Student: A phenylalanine sits on a loop in the middle of this site. What protein does it belong to?

Tutor: A DUF4258 domain-containing protein from Cohnella, possibly just one domain of it. The binder is a nanobody. Nothing here has been made or tested, so all structures and outcomes are predictions.

Student: These are the sequences, each numbered sequentially, with no antibody numbering scheme.

Target: MELELIVRVTDHAYDQYCHRVGFIGRAELRNLMTSEIAGGNYHKEEQFLLVDGVWWVQEGDDNTMLLITCYGRSNFDIPKAIKWARRNNDRISL

Starting nanobody: EVQLAESGGGLVEPGGSLRLSCAASGRISRGSLMGWGRQAPGKQRELVATIIGDLSPRYVDSVKGRFTISRDNAKNTVYLQMNSLKPEDTAVYYCNAIRFLGIYDSEDSWGQGTQVTVSS

This is the structural model for those sequences.
């Protein structure tokens, strides 16, 4: 039995990618992400995914990856930044 | 919402220094990922330095050791100290803020930009 990873992109994540990274067609983006992920060109940490400097939030299982959110290009570790913000937003009122 | 106002750009000779400032107004920037991006003519905008809280800042390789990002939470201000400037640092520099709304959403803000020109 051949297992194949299925990559899908929500409308929200697609719109965020176009705004934060650059315009691309939906099918072209899905094909690009599928190619990068199948080729092992990514870093995954819990629900976070980093591909070519672009951070995403994903959900799914071993065979399916749904890209829900795109944070865009960042040279900061987005998961670490979010963890810091959550801990400190609870303690700091402005 | 967050509004960002950059200042400190200008014309400087190679090897010189500039300090950019970004004043943030509105809701808290302490929990926001703050940064500086730059865009040279004909090129895509790139983030060059980012900072959040007391975590170690991050830099792209081309500016490591020359640029320092810092923040003053009391003034809601982020700085970029740029030393040993080179002609390739010429660009419009933009302040950036990402305010996280959980893991599934965020508010992104960019300033209007300040021109930095390094000319021999």
């Amino acid at each position: 039995m051949e297992l194949e990873l299925i990559v899908r992109v929500t409308d929200h994540a697609y719109d965020q990618y176009c705004h934060r990274v650059g315009f691309i067609g939906r099918a072209e983006l899905r094909n690009l992400m599928t190619s990068e992920i199948a080729g092992g060109n990514y870093h995954k940490e819990e629900q976070f995914l980093l591909v070519d400097g672009v951070w995403w939030v994903q959900e799914g299982d071993d065979n399916t990856m749904l890209l829900i959110t795109c944070y865009g290009r960042s040279n900061f570790d987005i998961p670490k930044a979010i963890k810091w913000a959550r801990r400190n937003n609870d303690r700091i009122s402005l | 919402e967050v509004q960002l106002a950059e200042s400190g750009g200008g014309l400087v000779e190679p090897g010189g220094s500039l300090r950019l400032s970004c004043a943030a107004s509105g809701r808290i920037s302490r929990g926001s990922l703050m940064g500086w991006g730059r865009q040279a003519p004909g090129k895509q905008r790139e983030l060059v330095a980012t900072i959040i809280g007391d975590l170690s800042p991050r830099y792209v390789d081309s500016v490591k050791g020359r640029f320092t990002i810092s923040r003053d939470n009391a003034k809601n201000t982020v700085y970029l100290q740029m030393n040993s400037l080179k002609p390739e640092d010429t660009a419009v520099y933009y302040c950036n803020a990402i305010r996280f709304l959980g893991i599934y959403d965020s508010e992104d803000s960019w300033g209007q930009g300040t021109q930095v020109t390094v000319s021999s």

How do they meet?

Tutor: That phenylalanine is the target's F76, surrounded by the nanobody's L33, T50, I52, L55 and R58. The nanobody's CDR3 loop runs along the target's strand at T69 and Y71 and reaches R20. Every change is to the nanobody and is judged against the working design, the best so far.

Student: What happens with L55I and F100Y?

Tutor: The design ranks far worse, with no reliable binding mode. L55 in CDR2 originally rests against the target's F76, K80 and W84, while F100 in CDR3 fills a hydrophobic patch of Y71, I78, A81 and I82. Shifted branching or an added hydroxyl could disturb either fit.

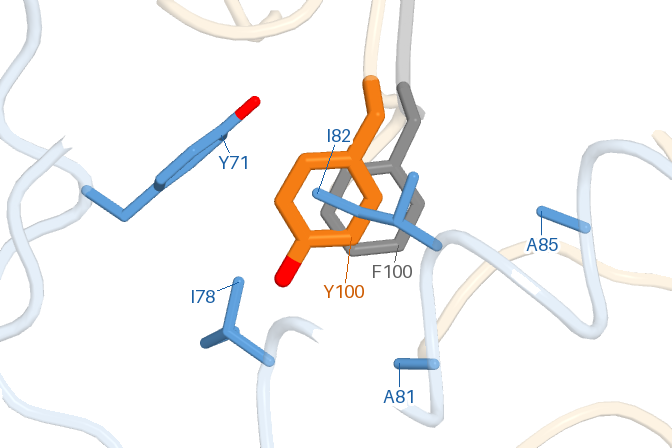
F100Y laid onto the earlier pose, with the old side chain gray, the new one orange, and target Y71, I78, A81, I82 and A85 blue. In every panel, a dashed line is a polar contact in that particular model; the text counts only contacts that most of the models share.

Student: And R30L with S56Y?

Tutor: The calculation strongly disfavors them and cannot place the nanobody with confidence. R30 in CDR1 only grazes the target's W84, and S56 in CDR2 only grazes F76. Such light contacts don't explain the loss.

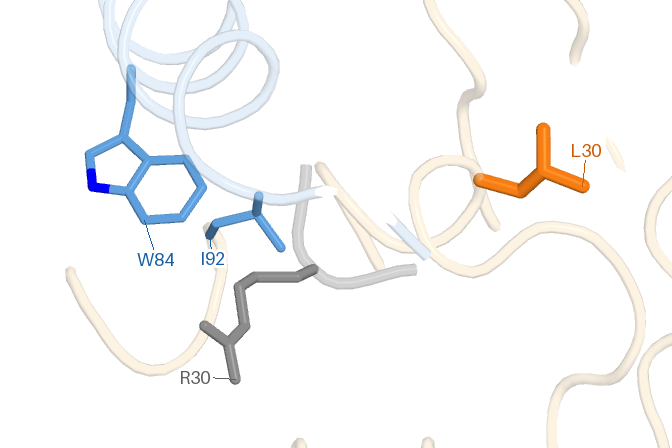
R30L laid onto the earlier pose, beside target W84 and I92.

Student: How about L55E and D108Y?

Tutor: That design ranks worse. E55 forms a salt bridge with the target's K80 and keeps W84, but gives up F76. In CDR3, Y108 trades the salt bridge with R20 for packing against it and a hydrogen bond to R73's backbone. The nanobody's Y104 also loses its hydrogen bond to E59. The new bonds apparently don't cover the losses.

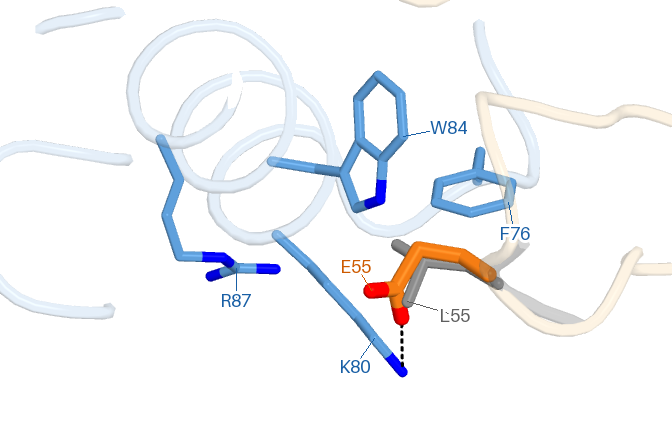
L55E with target F76, K80, W84 and R87.

Student: What do S56D and F100L do?

Tutor: By the model, the nanobody is much less likely to bind, and its position becomes uncertain. Aspartate adds a charge near the target's F76, and leucine offers the Y71 patch less surface than a ring. Either could be responsible.

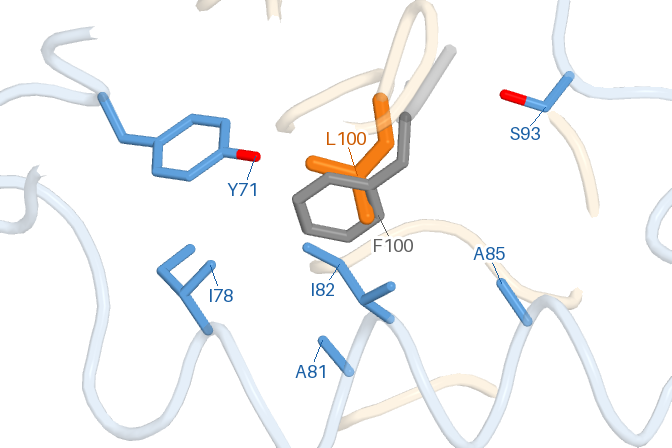
F100L with target Y71, I78, A81 and I82.

Student: What about Y104F and D105E, in CDR3?

Tutor: They are disfavored. Without the hydroxyl, F104 cannot hydrogen-bond to the target's E59. It also leaves V57, though it keeps I68 and its backbone bond to T69, and adds one to H12. Position 105 stays peripheral. Farther away, the nanobody's I98 gains F76, but T50, L55 and R58 lose contacts with N75 or F76, suggesting a wider shift.

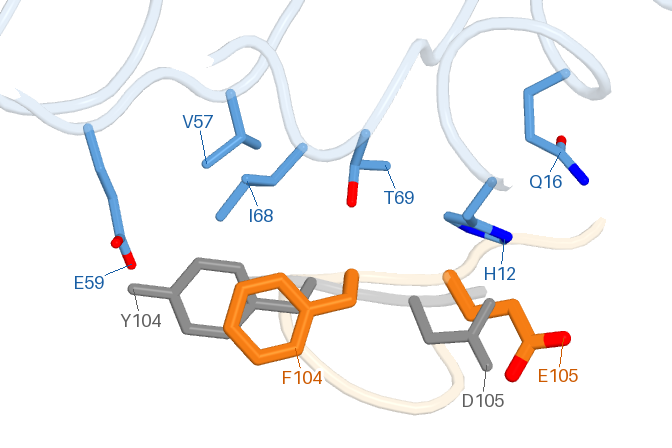
Y104F and D105E with target H12, Q16, V57, E59, I68 and T69.

Student: And T50Y by itself?

Tutor: It ranks far worse, leaving no dependable complex. T50 in CDR2 hydrogen-bonds to the target's N75 and lies against F76. A tyrosine is probably too big for that space.

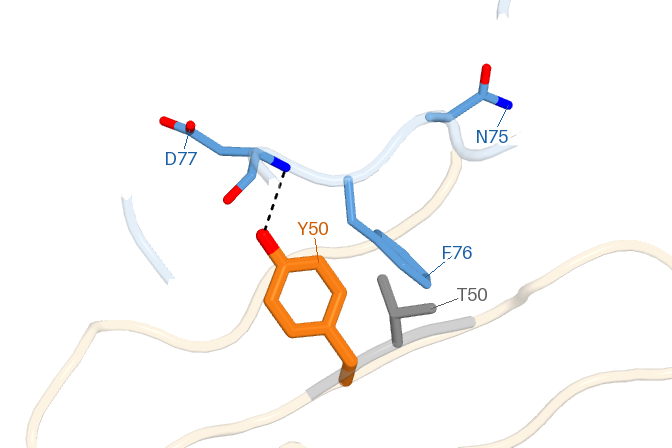
T50Y with target N75, F76 and D77.

Student: What does G53M do?

Tutor: The calculation heavily disfavors it, and the docking is unresolved. G53 in CDR2 just brushes the target's W84. Glycine permits backbone angles that other residues resist, so the loop's shape may depend on it.

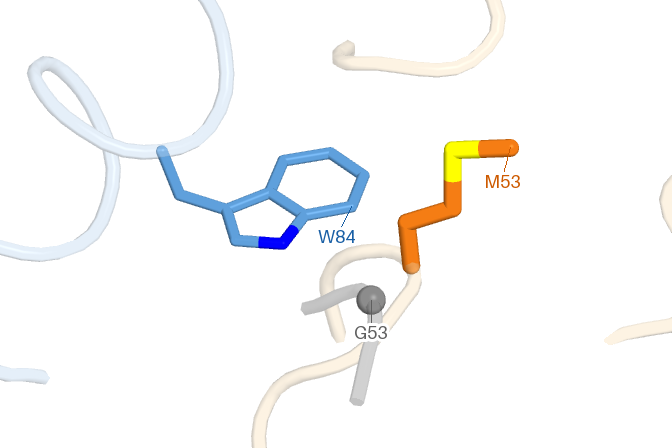
G53M beside target W84.

Student: How do I52V and F100W fare?

Tutor: Together they rank worse. The shorter V52 in CDR2 keeps the target's F76 and A81 but no longer reaches W84, which the nanobody's D54 now leans against. W100 holds Y71, I78 and I82 but loses A81. The patch can evidently admit a larger ring, though both substitutions shed contact.

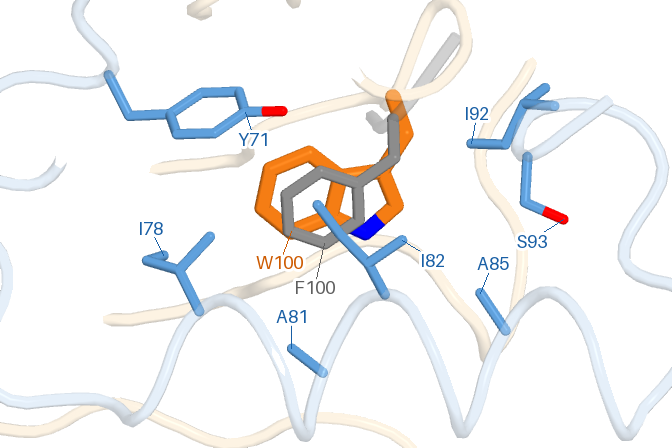
F100W with target Y71, I78, A81 and I82.

Student: And I98L?

Tutor: It ranks better and becomes the working design. I98 in CDR3 has no consistent contact with the target, whereas L98 lightly meets R20, Y71 and I78. Moving the branch outward may help fill the patch's edge, but these contacts are too faint to prove it.

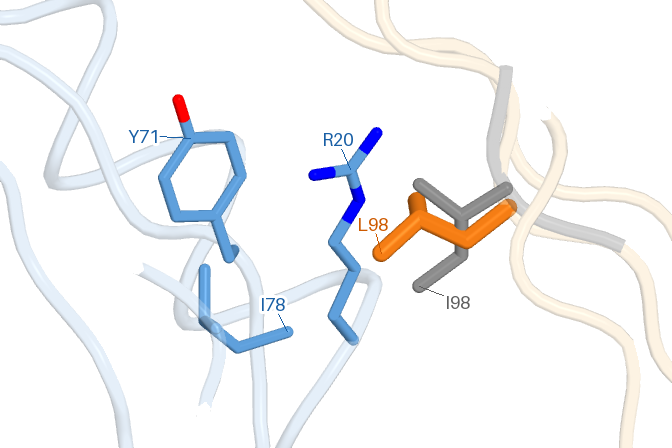
I98L with target R20, Y71 and I78.

Student: With L98 in place, what does D54Q do?

Tutor: It makes binding much less likely, by the model, and no clear orientation emerges. D54 in CDR2 hydrogen-bonds to the target's W84. Glutamine is longer and neutral, which may spoil that geometry or the turn itself.

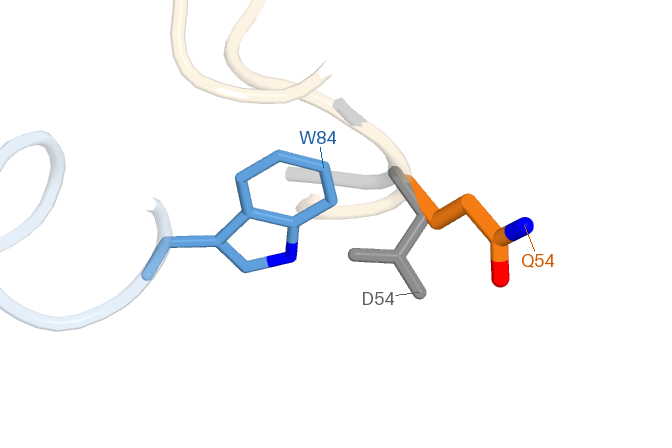
D54Q beside target W84.

Student: What about F100Y alone?

Tutor: It ranks far worse, again without a trustworthy complex. Here the hydroxyl is the only difference. Where F100 meets the target's Y71, I78, A81 and I82, a polar tip probably lacks a suitable partner.

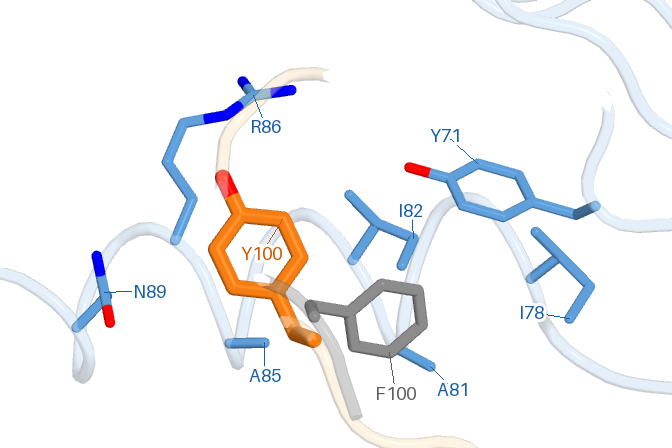
F100Y with target Y71, I78, A81, I82 and R86.

Student: And R27T with L55I?

Tutor: The pair is strongly disfavored, and the model settles on no arrangement. In the working design, R27 in CDR1 touches the target's L94, and L55 covers F76, K80 and W84. Threonine shortens the reach and isoleucine alters the shape, but their effects can't be separated.

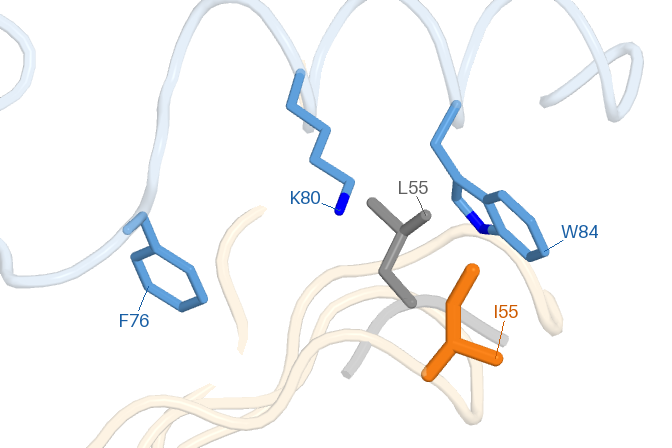
L55I with target F76, K80 and W84.

Student: What comes of G102N?

Tutor: A design that ranks far worse. G102 in CDR3 skims the target's Y71, I82 and R86, while N102 makes no lasting contact. The nanobody's T50 loses its hydrogen bond to N75, and L55 and R58 come off F76, although L47 and T50 now press on N75 and L98 on F76. Asparagine may fit poorly enough to shift the whole nanobody.

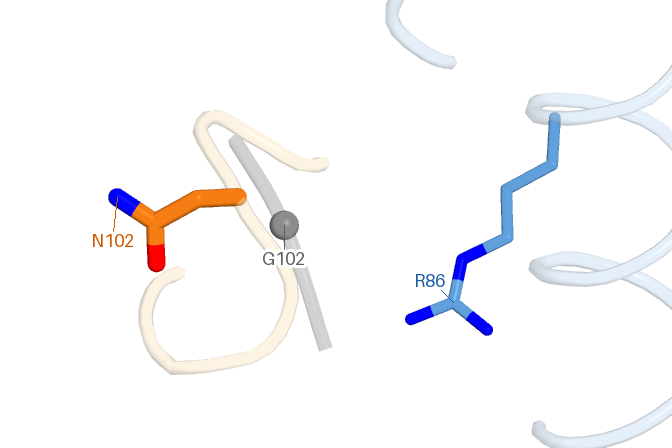
G102N near target R86.

Student: How about Y59N and F100L?

Tutor: By the model, they leave the nanobody far less likely to bind, with no credible placement. Y59 in CDR2 has only glancing contact with the target's N75, and L100 removes the ring from the Y71 patch. Both designs with L100 fare badly, which casts suspicion on it without isolating it.

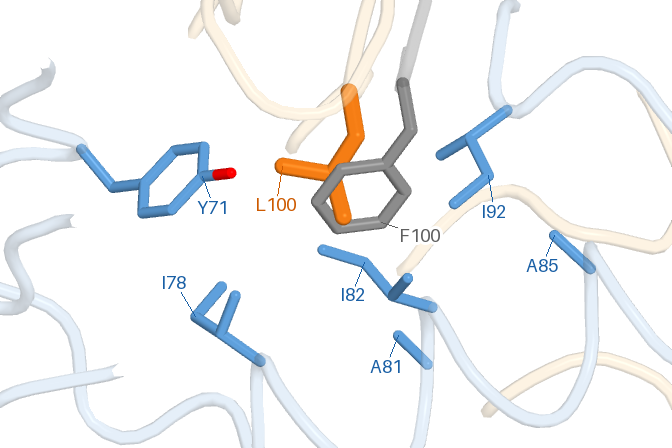
F100L with target Y71, I78, A81 and I82.

Student: And S56P with I103L?

Tutor: The calculation favors them, so both join L98 in the working design. P56 remains at the fringe of the target's F76 and may stiffen CDR2. In CDR3, L103 exchanges I82 for V57 while keeping Q47, F48 and the backbone bond to Y71. The nanobody's R58 gains a backbone hydrogen bond with N75. Either change could supply the benefit.

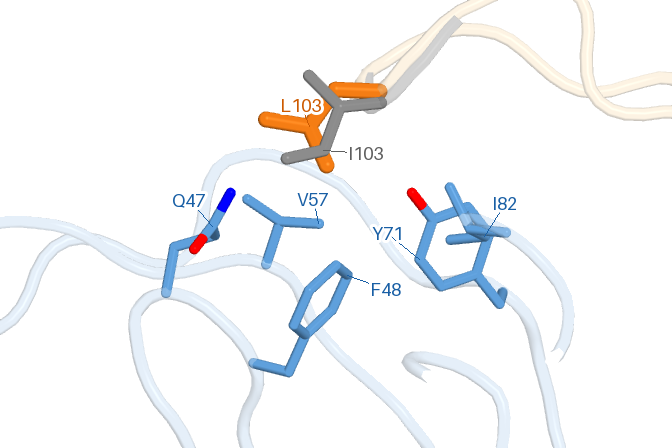
I103L with target Q47, F48, V57, Y71 and I82.

Student: What do D54G and R58N give?

Tutor: That design ranks worse. G54 loses the hydrogen bond to the target's W84. In the same loop, N58 still lies against N75 and F76 and hydrogen-bonds to N75 in place of arginine's backbone bond. The W84 bond is the more visible loss, but the cause is unsettled.

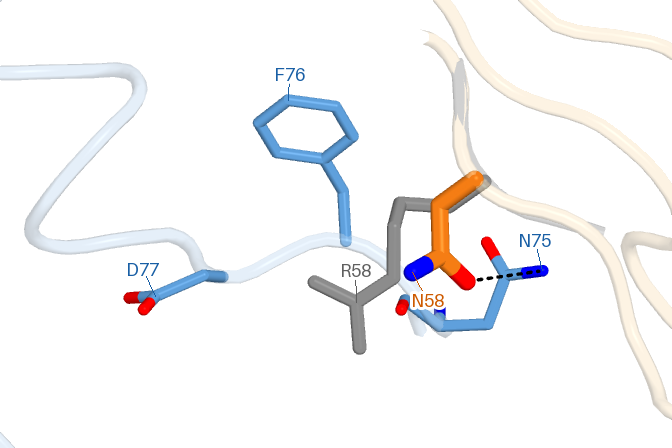
R58N with target N75, F76 and D77.

Student: And G102S with D108Y?

Tutor: This design is more likely to bind, by the model, and both changes are kept. S102 lightly touches the target's Y71 and I82, perhaps fitting where the larger asparagine doesn't. D108 by now merely rests against R20, and Y108 does so with a ring, which suits arginine's flat charged group. The nanobody's L103 and Y104 gain backbone bonds to T69 and Q16 respectively, while Y104 leaves V57. Since Y108 also appears in a disfavored design, it can't take the credit alone.

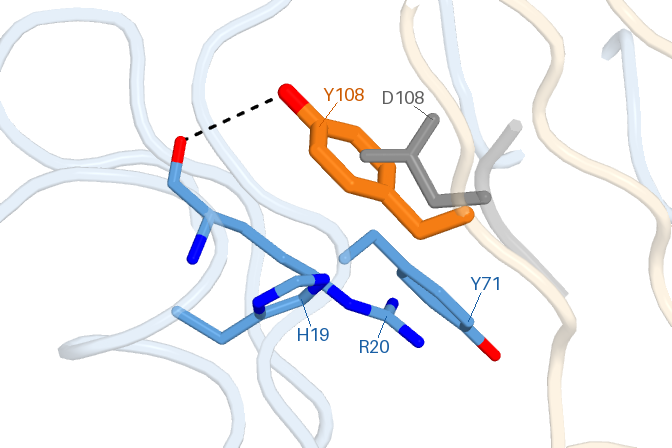
D108Y with target H19, R20 and Y71.

Student: Which design is best overall?

Tutor: The one carrying S56P, I98L, G102S, I103L and D108Y. It ranks far better than the start, and its interface is predicted with confidence.

Its sequence is: EVQLAESGGGLVEPGGSLRLSCAASGRISRGSLMGWGRQAPGKQRELVATIIGDLPPRYVDSVKGRFTISRDNAKNTVYLQMNSLKPEDTAVYYCNALRFLSLYDSEYSWGQGTQVTVSS

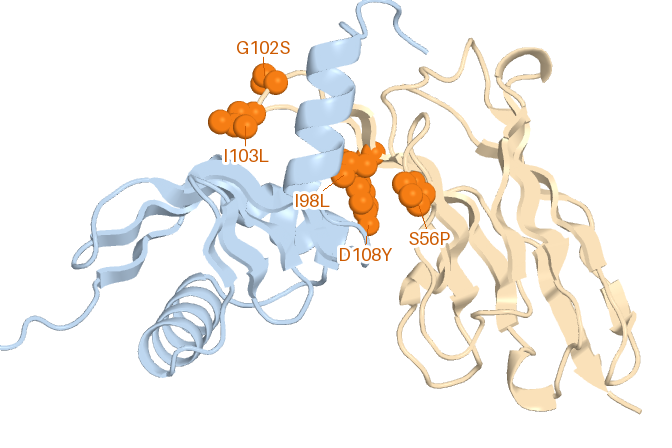
The final complex, with the target pale blue, the nanobody pale orange, and side chains that differ from the start as orange spheres.

Student: So what does this target want from a binder?

Tutor: The predictions favor hydrophobic cover for the target's F76 and W84, from the nanobody's L33, I52 and L55, with a small T50 hydrogen-bonding to N75 and R58 alongside. They favor phenylalanine at nanobody position 100 for the Y71, I78, A81 and I82 patch, with leucine nearby at 98.

Along the target's strands, the best design has a small residue at 102, L103 against F48 and V57 with backbone bonds to T69 and Y71, and Y104 against I68. Its S106 hydrogen-bonds to the target's R20, and Y108 lies against that arginine.

The clearest things to avoid in the nanobody are bulk at 50 or 53, glutamine at 54, a hydroxyl on the ring at 100, and asparagine at 102. Other replacements at 52, 55, 100 and 104 are disfavored too, though only as members of pairs.